Substitutions in a nanobody against bacterial dihydrofolate reductase

The surface of bacterial dihydrofolate reductase covered by this nanobody consisted of loops and neighbouring helices, where acidic side chains lay among serines and aromatic rings.

Target sequence: MRKLKLQMGVSVDGFVSRPESESWISEWDEQLWRFTADLIETSDTILLGRGMTPEFMTYWEEAANKPEDQEFRIAKLLVDMPKIVFSQTINEVAGLNSRVENGPLVEAVTQLKQQPGKDLIVYGGIGFVSSLIENGLIDEFHFFVHPFAFGGGGRIFKSLVPLKHEASTAYECGIVVNSYILDNNQT

Starting nanobody: QVQLVESGGGLVQAGGSLRLSCAASERTFGIATMGWFRQAPGKEREFVAAIRLLDGKTDYADSVKGRFTISRDNNKNTISLQMNSLKPEDTAVYYCAAARFMLRNYPPSKFHHWGQGTQVTVSS

Every structure, gain and loss here was a computational estimate, not a measurement. Numbering ran sequentially along each chain, without an antibody scheme. Substitutions were always in the nanobody, and each variant was compared with the reference, the best design so far.

The first variant changed arginine 27 to glutamine, leucine 54 to valine and arginine 100 to tyrosine. Arg27 in CDR1 had grazed target Ser21, Leu54 in CDR2 had rested against Arg18, Trp24 and Phe148, and Arg100 in CDR3 had contacted Ser23, Tyr59 and Glu71. The predicted loss was large. No reliable complex emerged to explain it.

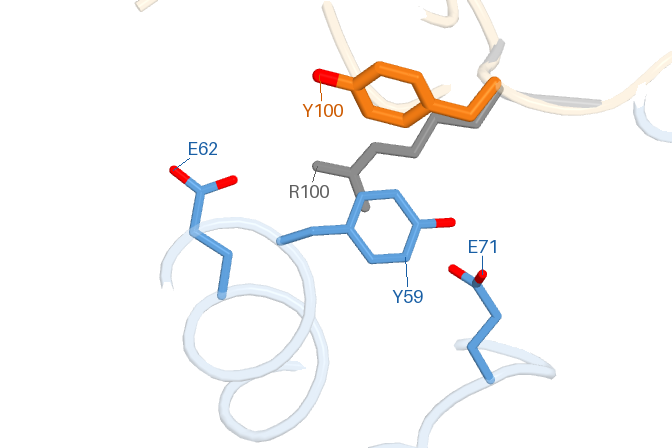
Arginine 100 to tyrosine is overlaid on the earlier pose near target Tyr59, Glu62 and Glu71 (old side chain gray, new orange, target blue). Dashes in these pictures mark polar contacts in a single prediction; the text counts only contacts that most of the models share.

In CDR3, phenylalanine 101 to arginine was paired with histidine 112 to arginine. Phe101 had lain against target Ile25, Ser26, Glu27, Trp33 and Glu71, while His112 had only brushed Lys66, Asp69 and Glu71. This variant outperformed the start in silico and became the reference. Arg101 kept the ring's neighbours, reached Trp28, hydrogen-bonded to Tyr59 and the Ser26 backbone, and paired with Glu71. Arg112 formed salt bridges with Glu62, Asp69 and Glu71. Long cationic side chains probably suited this acidic patch, although their contributions could not be separated.

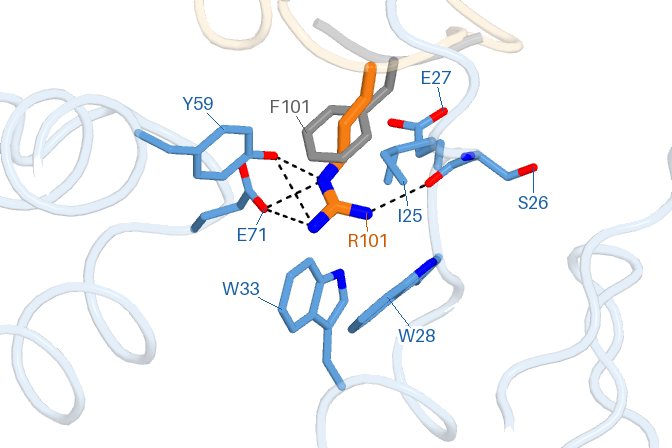
Phenylalanine 101 to arginine is shown among target Ser26, Trp28, Trp33, Tyr59 and Glu71.

Next came isoleucine 31 to leucine, leucine 54 to isoleucine and arginine 100 to histidine. Ile31 had shared a backbone hydrogen bond with target Ser23, Leu54 had covered Arg18, Trp24 and Phe148, and Arg100 had engaged Ser23, Tyr59 and now Glu62. A predicted gain made this the reference. Leu31 kept its bond, Ile54 touched only Trp24, and His100 retained Ser23 and Tyr59 but gave up the salt bridge to Glu62. These contacts did not explain the improvement.

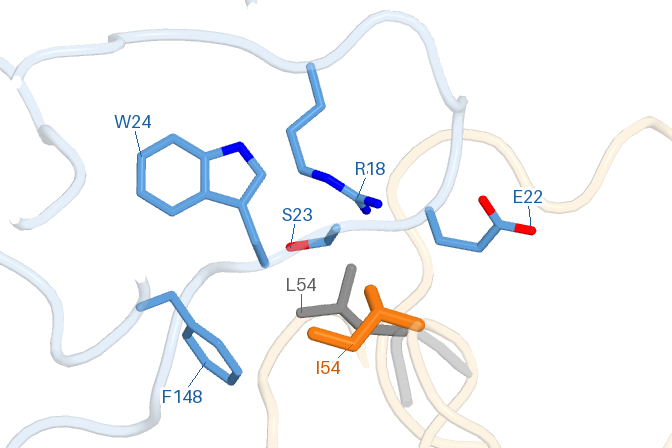
Leucine 54 to isoleucine appears beside target Arg18, Trp24 and Phe148.

Leucine 53 to methionine was combined with isoleucine 54 to valine and serine 109 to aspartate. Leu53 had leaned on target Glu22 and Ile54 on Trp24, while Ser109 had skimmed Glu68. The predicted effect was strongly negative. The nanobody could not be placed convincingly, so repulsion between its new aspartate and target Glu68 remained a conjecture.

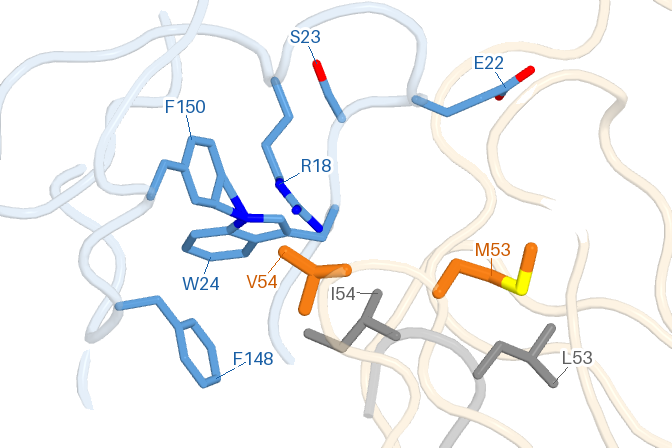
Isoleucine 54 to valine and leucine 53 to methionine are drawn with target Glu22, Trp24 and Phe148.

Another variant changed glycine 30 to valine, leucine 53 to tyrosine and serine 109 to glycine. Gly30 had bonded backbone to backbone with target Ser21, Leu53 had met Glu22, and Ser109 had scarcely reached Glu68. It underperformed by a wide margin in silico. Val30 and Tyr53 both pressed against Ser23, while nanobody Leu31 lost its bond there and framework Arg72 lost its salt bridge to Glu22. The added bulk may have displaced this target loop.

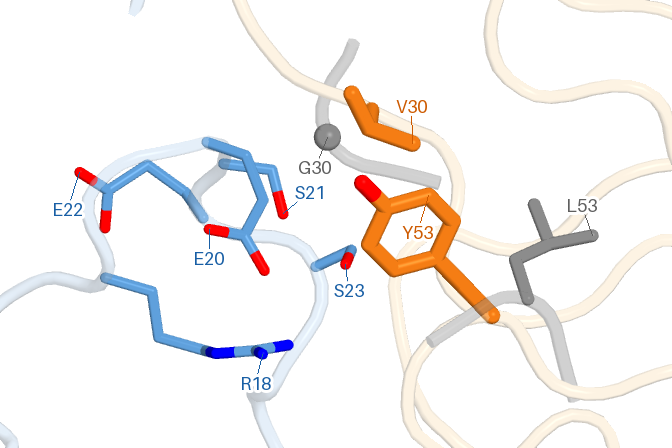
Glycine 30 to valine and leucine 53 to tyrosine appear with target Ser21, Glu22 and Ser23.

Leucine 103 to arginine and asparagine 105 to phenylalanine altered CDR3 beside target Glu27, which Leu103 had contacted and Asn105 had grazed. A large predicted loss followed, with no dependable structure to interpret. Placing arginine near an acid evidently did not guarantee a gain.

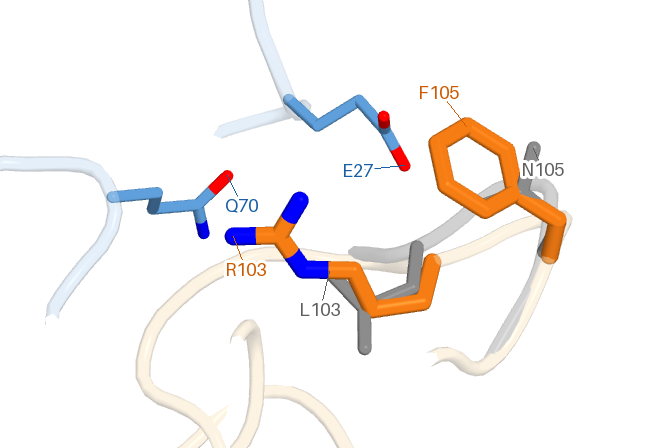
Leucine 103 to arginine and asparagine 105 to phenylalanine are overlaid on the earlier pose near target Glu27 and Gln70.

Arginine 101 to lysine, arginine 104 to lysine and arginine 112 to tyrosine were tested together. Arg101 had bonded to target Ser26 and Glu71, the Arg104 backbone to Glu27, and Arg112 to Tyr59, Asp69 and Glu71. The predicted effect was negative. Lys104 preserved the backbone bond, Lys101 kept Glu71 but lost Ser26 and Trp28, and Tyr112 replaced salt bridges with hydrogen bonds. Arginine's combination of charge and branching hydrogen-bond donors was plausibly missed at 101, 112 or both.

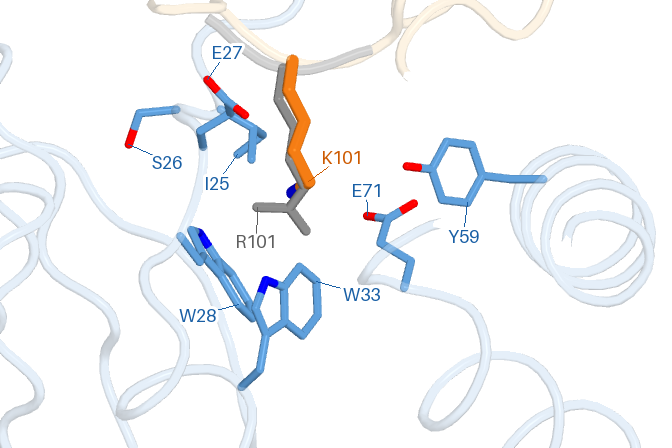
Arginine 101 to lysine is shown with target Ser26, Trp28, Trp33 and Glu71.

Leucine 31 to isoleucine, histidine 100 to arginine and arginine 101 to phenylalanine restored starting residues. Leu31 and His100 had held target Ser23 through their backbones, and Arg101 had linked Ser26 and Glu71. The variant underperformed in silico. The Ser23 bonds survived and Arg100 paired with Glu71, but Phe101 offered only packing, which suggested that polar contacts from position 101 were useful.

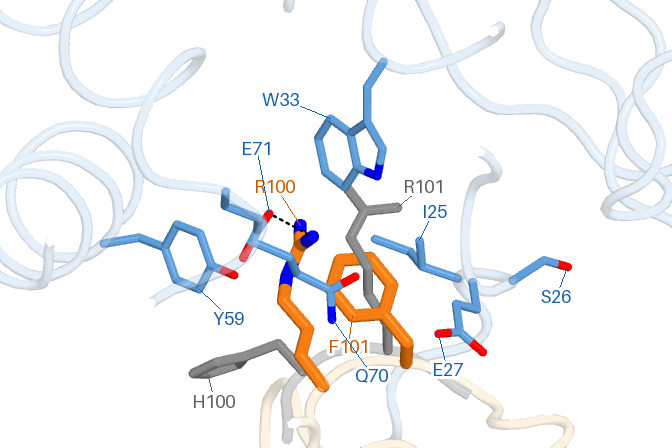
Arginine 101 to phenylalanine and histidine 100 to arginine appear with target Ser26, Tyr59 and Glu71.

The next substitutions were phenylalanine 29 to leucine, isoleucine 54 to valine and methionine 102 to glutamine. Phe29 had touched target Ser21 and Glu55, Ile54 had met Trp24, and Met102 had nestled against Trp24, Ser26 and Phe148. The result was a predicted loss. Leu29 no longer reached Glu55, Val54 left Trp24, and Gln102 bonded to the Trp24 backbone instead of packing against that residue. Reduced nonpolar contact was a likely cause.

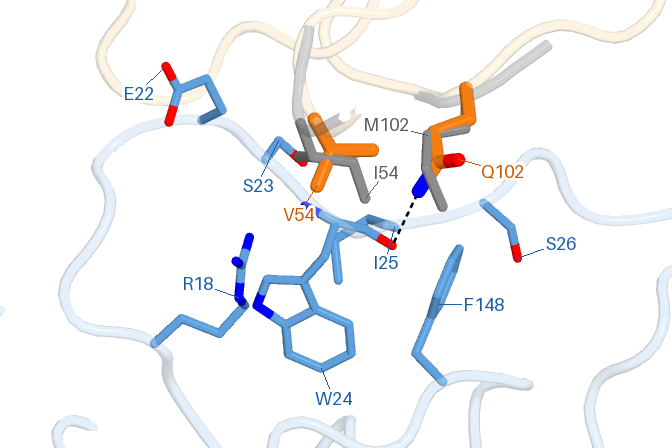
Methionine 102 to glutamine and isoleucine 54 to valine are drawn near target Trp24, Ile25 and Phe148.

Isoleucine 54 to leucine then accompanied histidine 100 to arginine and arginine 101 to phenylalanine. Ile54 had contacted target Trp24, His100 had met Ser23 and Tyr59, and Arg101 had bonded to Ser26 and Glu71. In silico, this combination underperformed severely. Leu54 added Phe148 and Arg100 bonded to Tyr59, but Phe101 lacked arginine's polar contacts, and nanobody Arg112 lost its bond to the Tyr59 backbone. Those losses may have outweighed the additions.

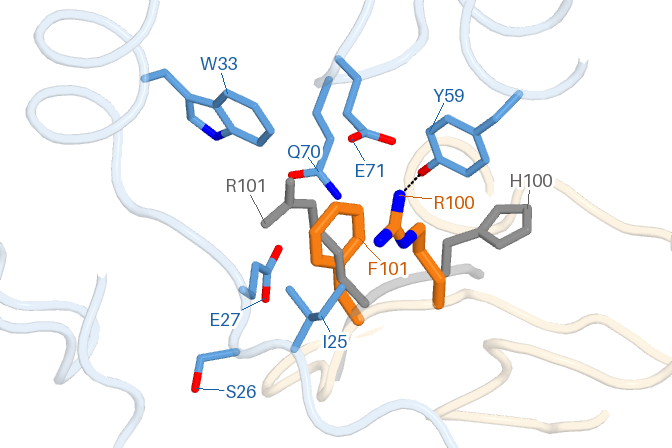
Target Trp33, Tyr59 and Glu71 accompany arginine 101 to phenylalanine and histidine 100 to arginine.

Arginine 27 to threonine, glycine 56 to glutamate and methionine 102 to leucine followed. Arg27 had brushed target Ser21, Gly56 had lacked a lasting partner, and Met102 had lain against Trp24, Ser26 and Phe148. The predicted effect was positive, and all three passed into the new reference. Thr27 grazed Glu55, and Glu56 found no stable contact. Leu102 added packing against Ile25 but lost a backbone bond to Glu27. Its branched side chain perhaps fitted the hydrophobic patch better, though no variant isolated it.

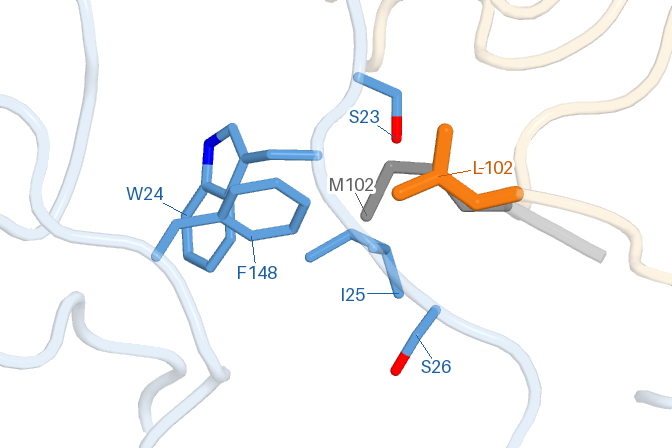
Methionine 102 to leucine is shown against target Trp24, Ile25, Ser26 and Phe148.

This reference received phenylalanine 29 to tryptophan, leucine 53 to lysine and histidine 113 to arginine. Phe29 had by now settled against target Glu55, Phe56 and Tyr59, with Leu53 on Glu22 and His113 just reaching Glu62. A predicted loss resulted. Arg113 gained a salt bridge to Glu62 and Lys53 stayed on Glu22, but Trp29 retained only Glu55, and nanobody Leu31 lost its Ser23 bond. The larger ring may have shifted CDR1.

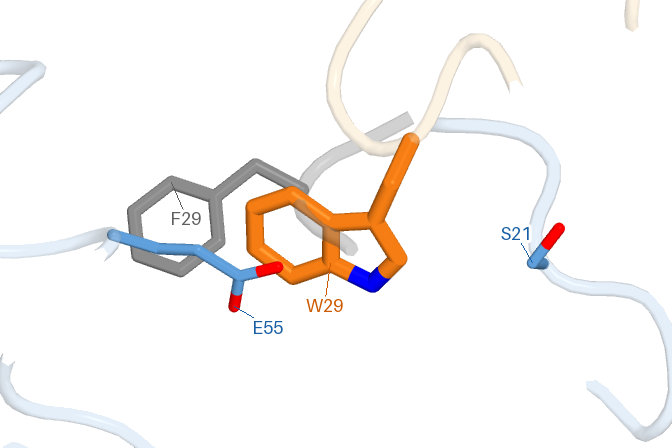
Phenylalanine 29 to tryptophan appears near target Ser21 and Glu55, with the old nanobody overlaid on the new pose.

Within CDR1, phenylalanine 29 to methionine was paired with alanine 32 to isoleucine. Phe29 had covered target Glu55, Phe56 and Tyr59, and Ala32 had abutted Ser23. The variant underperformed markedly in silico. Without a trustworthy complex, lost aromatic packing and crowding at Ser23 were only possible explanations.

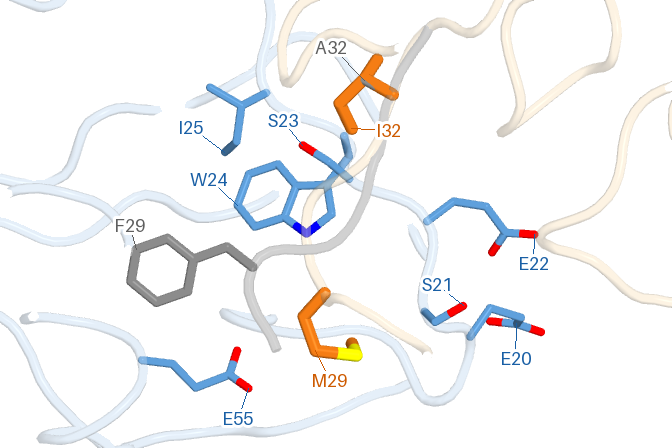
Phenylalanine 29 to methionine and alanine 32 to isoleucine are overlaid on the earlier pose near target Ser23 and Glu55.

A related variant changed phenylalanine 29 to arginine, glycine 30 to arginine and alanine 32 to methionine. Phe29 and Ala32 had the same partners as before, while Gly30 had skimmed target Ser21 and Ser23. There was a large predicted loss. Arg30 paired with Glu55, Met32 reached Trp24, and Arg29 took over Leu31's backbone bond to Ser23. CDR1 had apparently slipped out of register, and nanobody Leu53 and Arg72 no longer packed against Glu22.

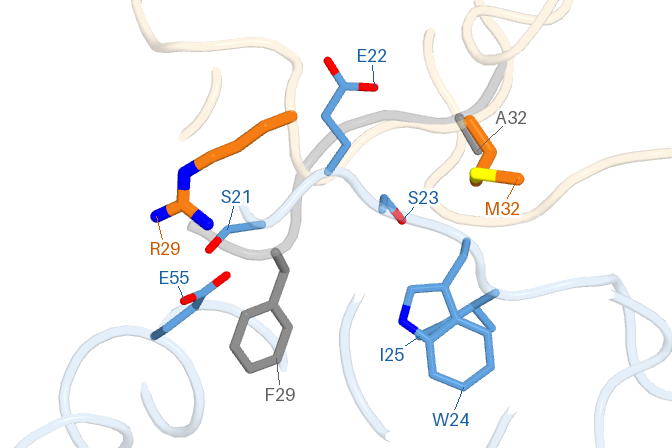
Phenylalanine 29 to arginine and alanine 32 to methionine appear near target Ser23, Trp24 and Glu55, with the old nanobody overlaid on the new pose.

Threonine 28 to serine came with leucine 31 to aspartate and arginine 52 to alanine. Thr28 had packed against and hydrogen-bonded to target Glu55, Leu31 had bonded to Ser23, and Arg52 had grazed Phe148. The predicted effect was sharply negative. No credible placement was found, leaving the cause unresolved.

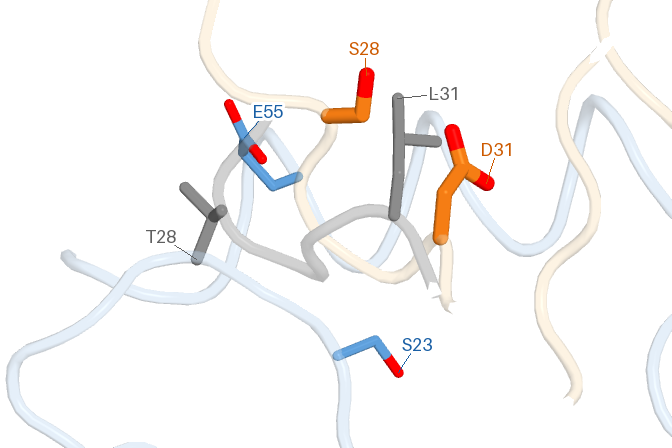
Threonine 28 to serine and leucine 31 to aspartate are overlaid on the earlier pose beside target Ser23 and Glu55.

Threonine 28 to arginine was tested with alanine 32 to proline and histidine 100 to arginine. Thr28 had held target Glu55, Ala32 had touched Ser23, and His100 had engaged Ser23 and Tyr59. This variant underperformed in silico. Arg28 merely brushed Pro54, Pro32 stayed against Ser23, and Arg100 paired with Glu62. Nanobody positions 31 and 100 both lost their Ser23 bonds, possibly because proline constrained the neighbouring backbone.

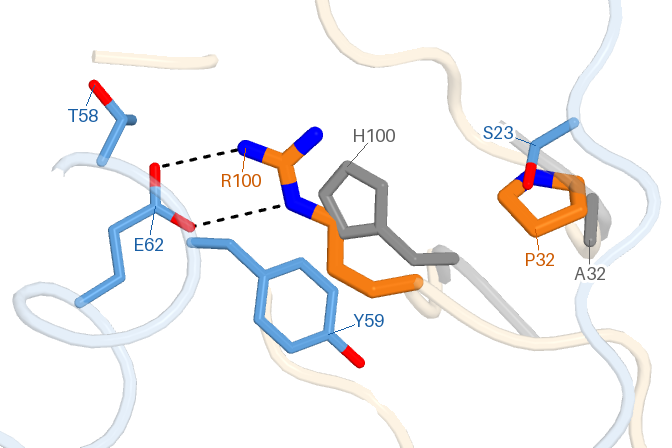
Histidine 100 to arginine and alanine 32 to proline are drawn with target Ser23, Tyr59 and Glu62.

The best design overall carried Thr27, Leu31, Ile54, Glu56, His100, Arg101, Leu102 and Arg112. It far outperformed the start in silico, with an interface modelled at moderate confidence.

Final nanobody: QVQLVESGGGLVQAGGSLRLSCAASETTFGLATMGWFRQAPGKEREFVAAIRLIDEKTDYADSVKGRFTISRDNNKNTISLQMNSLKPEDTAVYYCAAAHRLLRNYPPSKFRHWGQGTQVTVSS

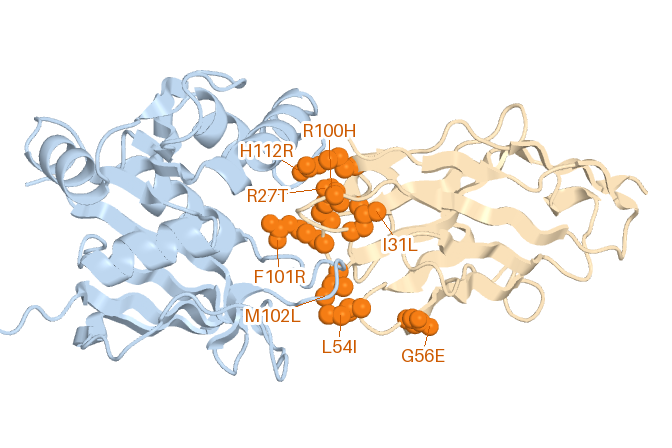
The final complex shows the target in pale blue and the nanobody in pale orange, with substituted side chains as orange spheres.

The predictions favored a nanobody with arginines at 101 and 112, facing target Glu71 and, for 112, Asp69, and with histidine at 100 against Tyr59. They favored nonpolar Ile54 and Leu102 over target Trp24 and Phe148, and Thr28 and Phe29 along the helix bearing Glu55, Phe56 and Tyr59. Small Gly30 and Ala32 accompanied an intact backbone bond from Leu31 to target Ser23, while Leu53 and Arg72 held target Glu22, and Leu103, Arg104 and Lys110 held target Glu27. The changes to avoid, each judged only in combination with others, were added bulk at 30 or 32, replacement of Phe29 or Leu53, valine at 54, glutamine at 102 and removal of arginine from 101 or 112.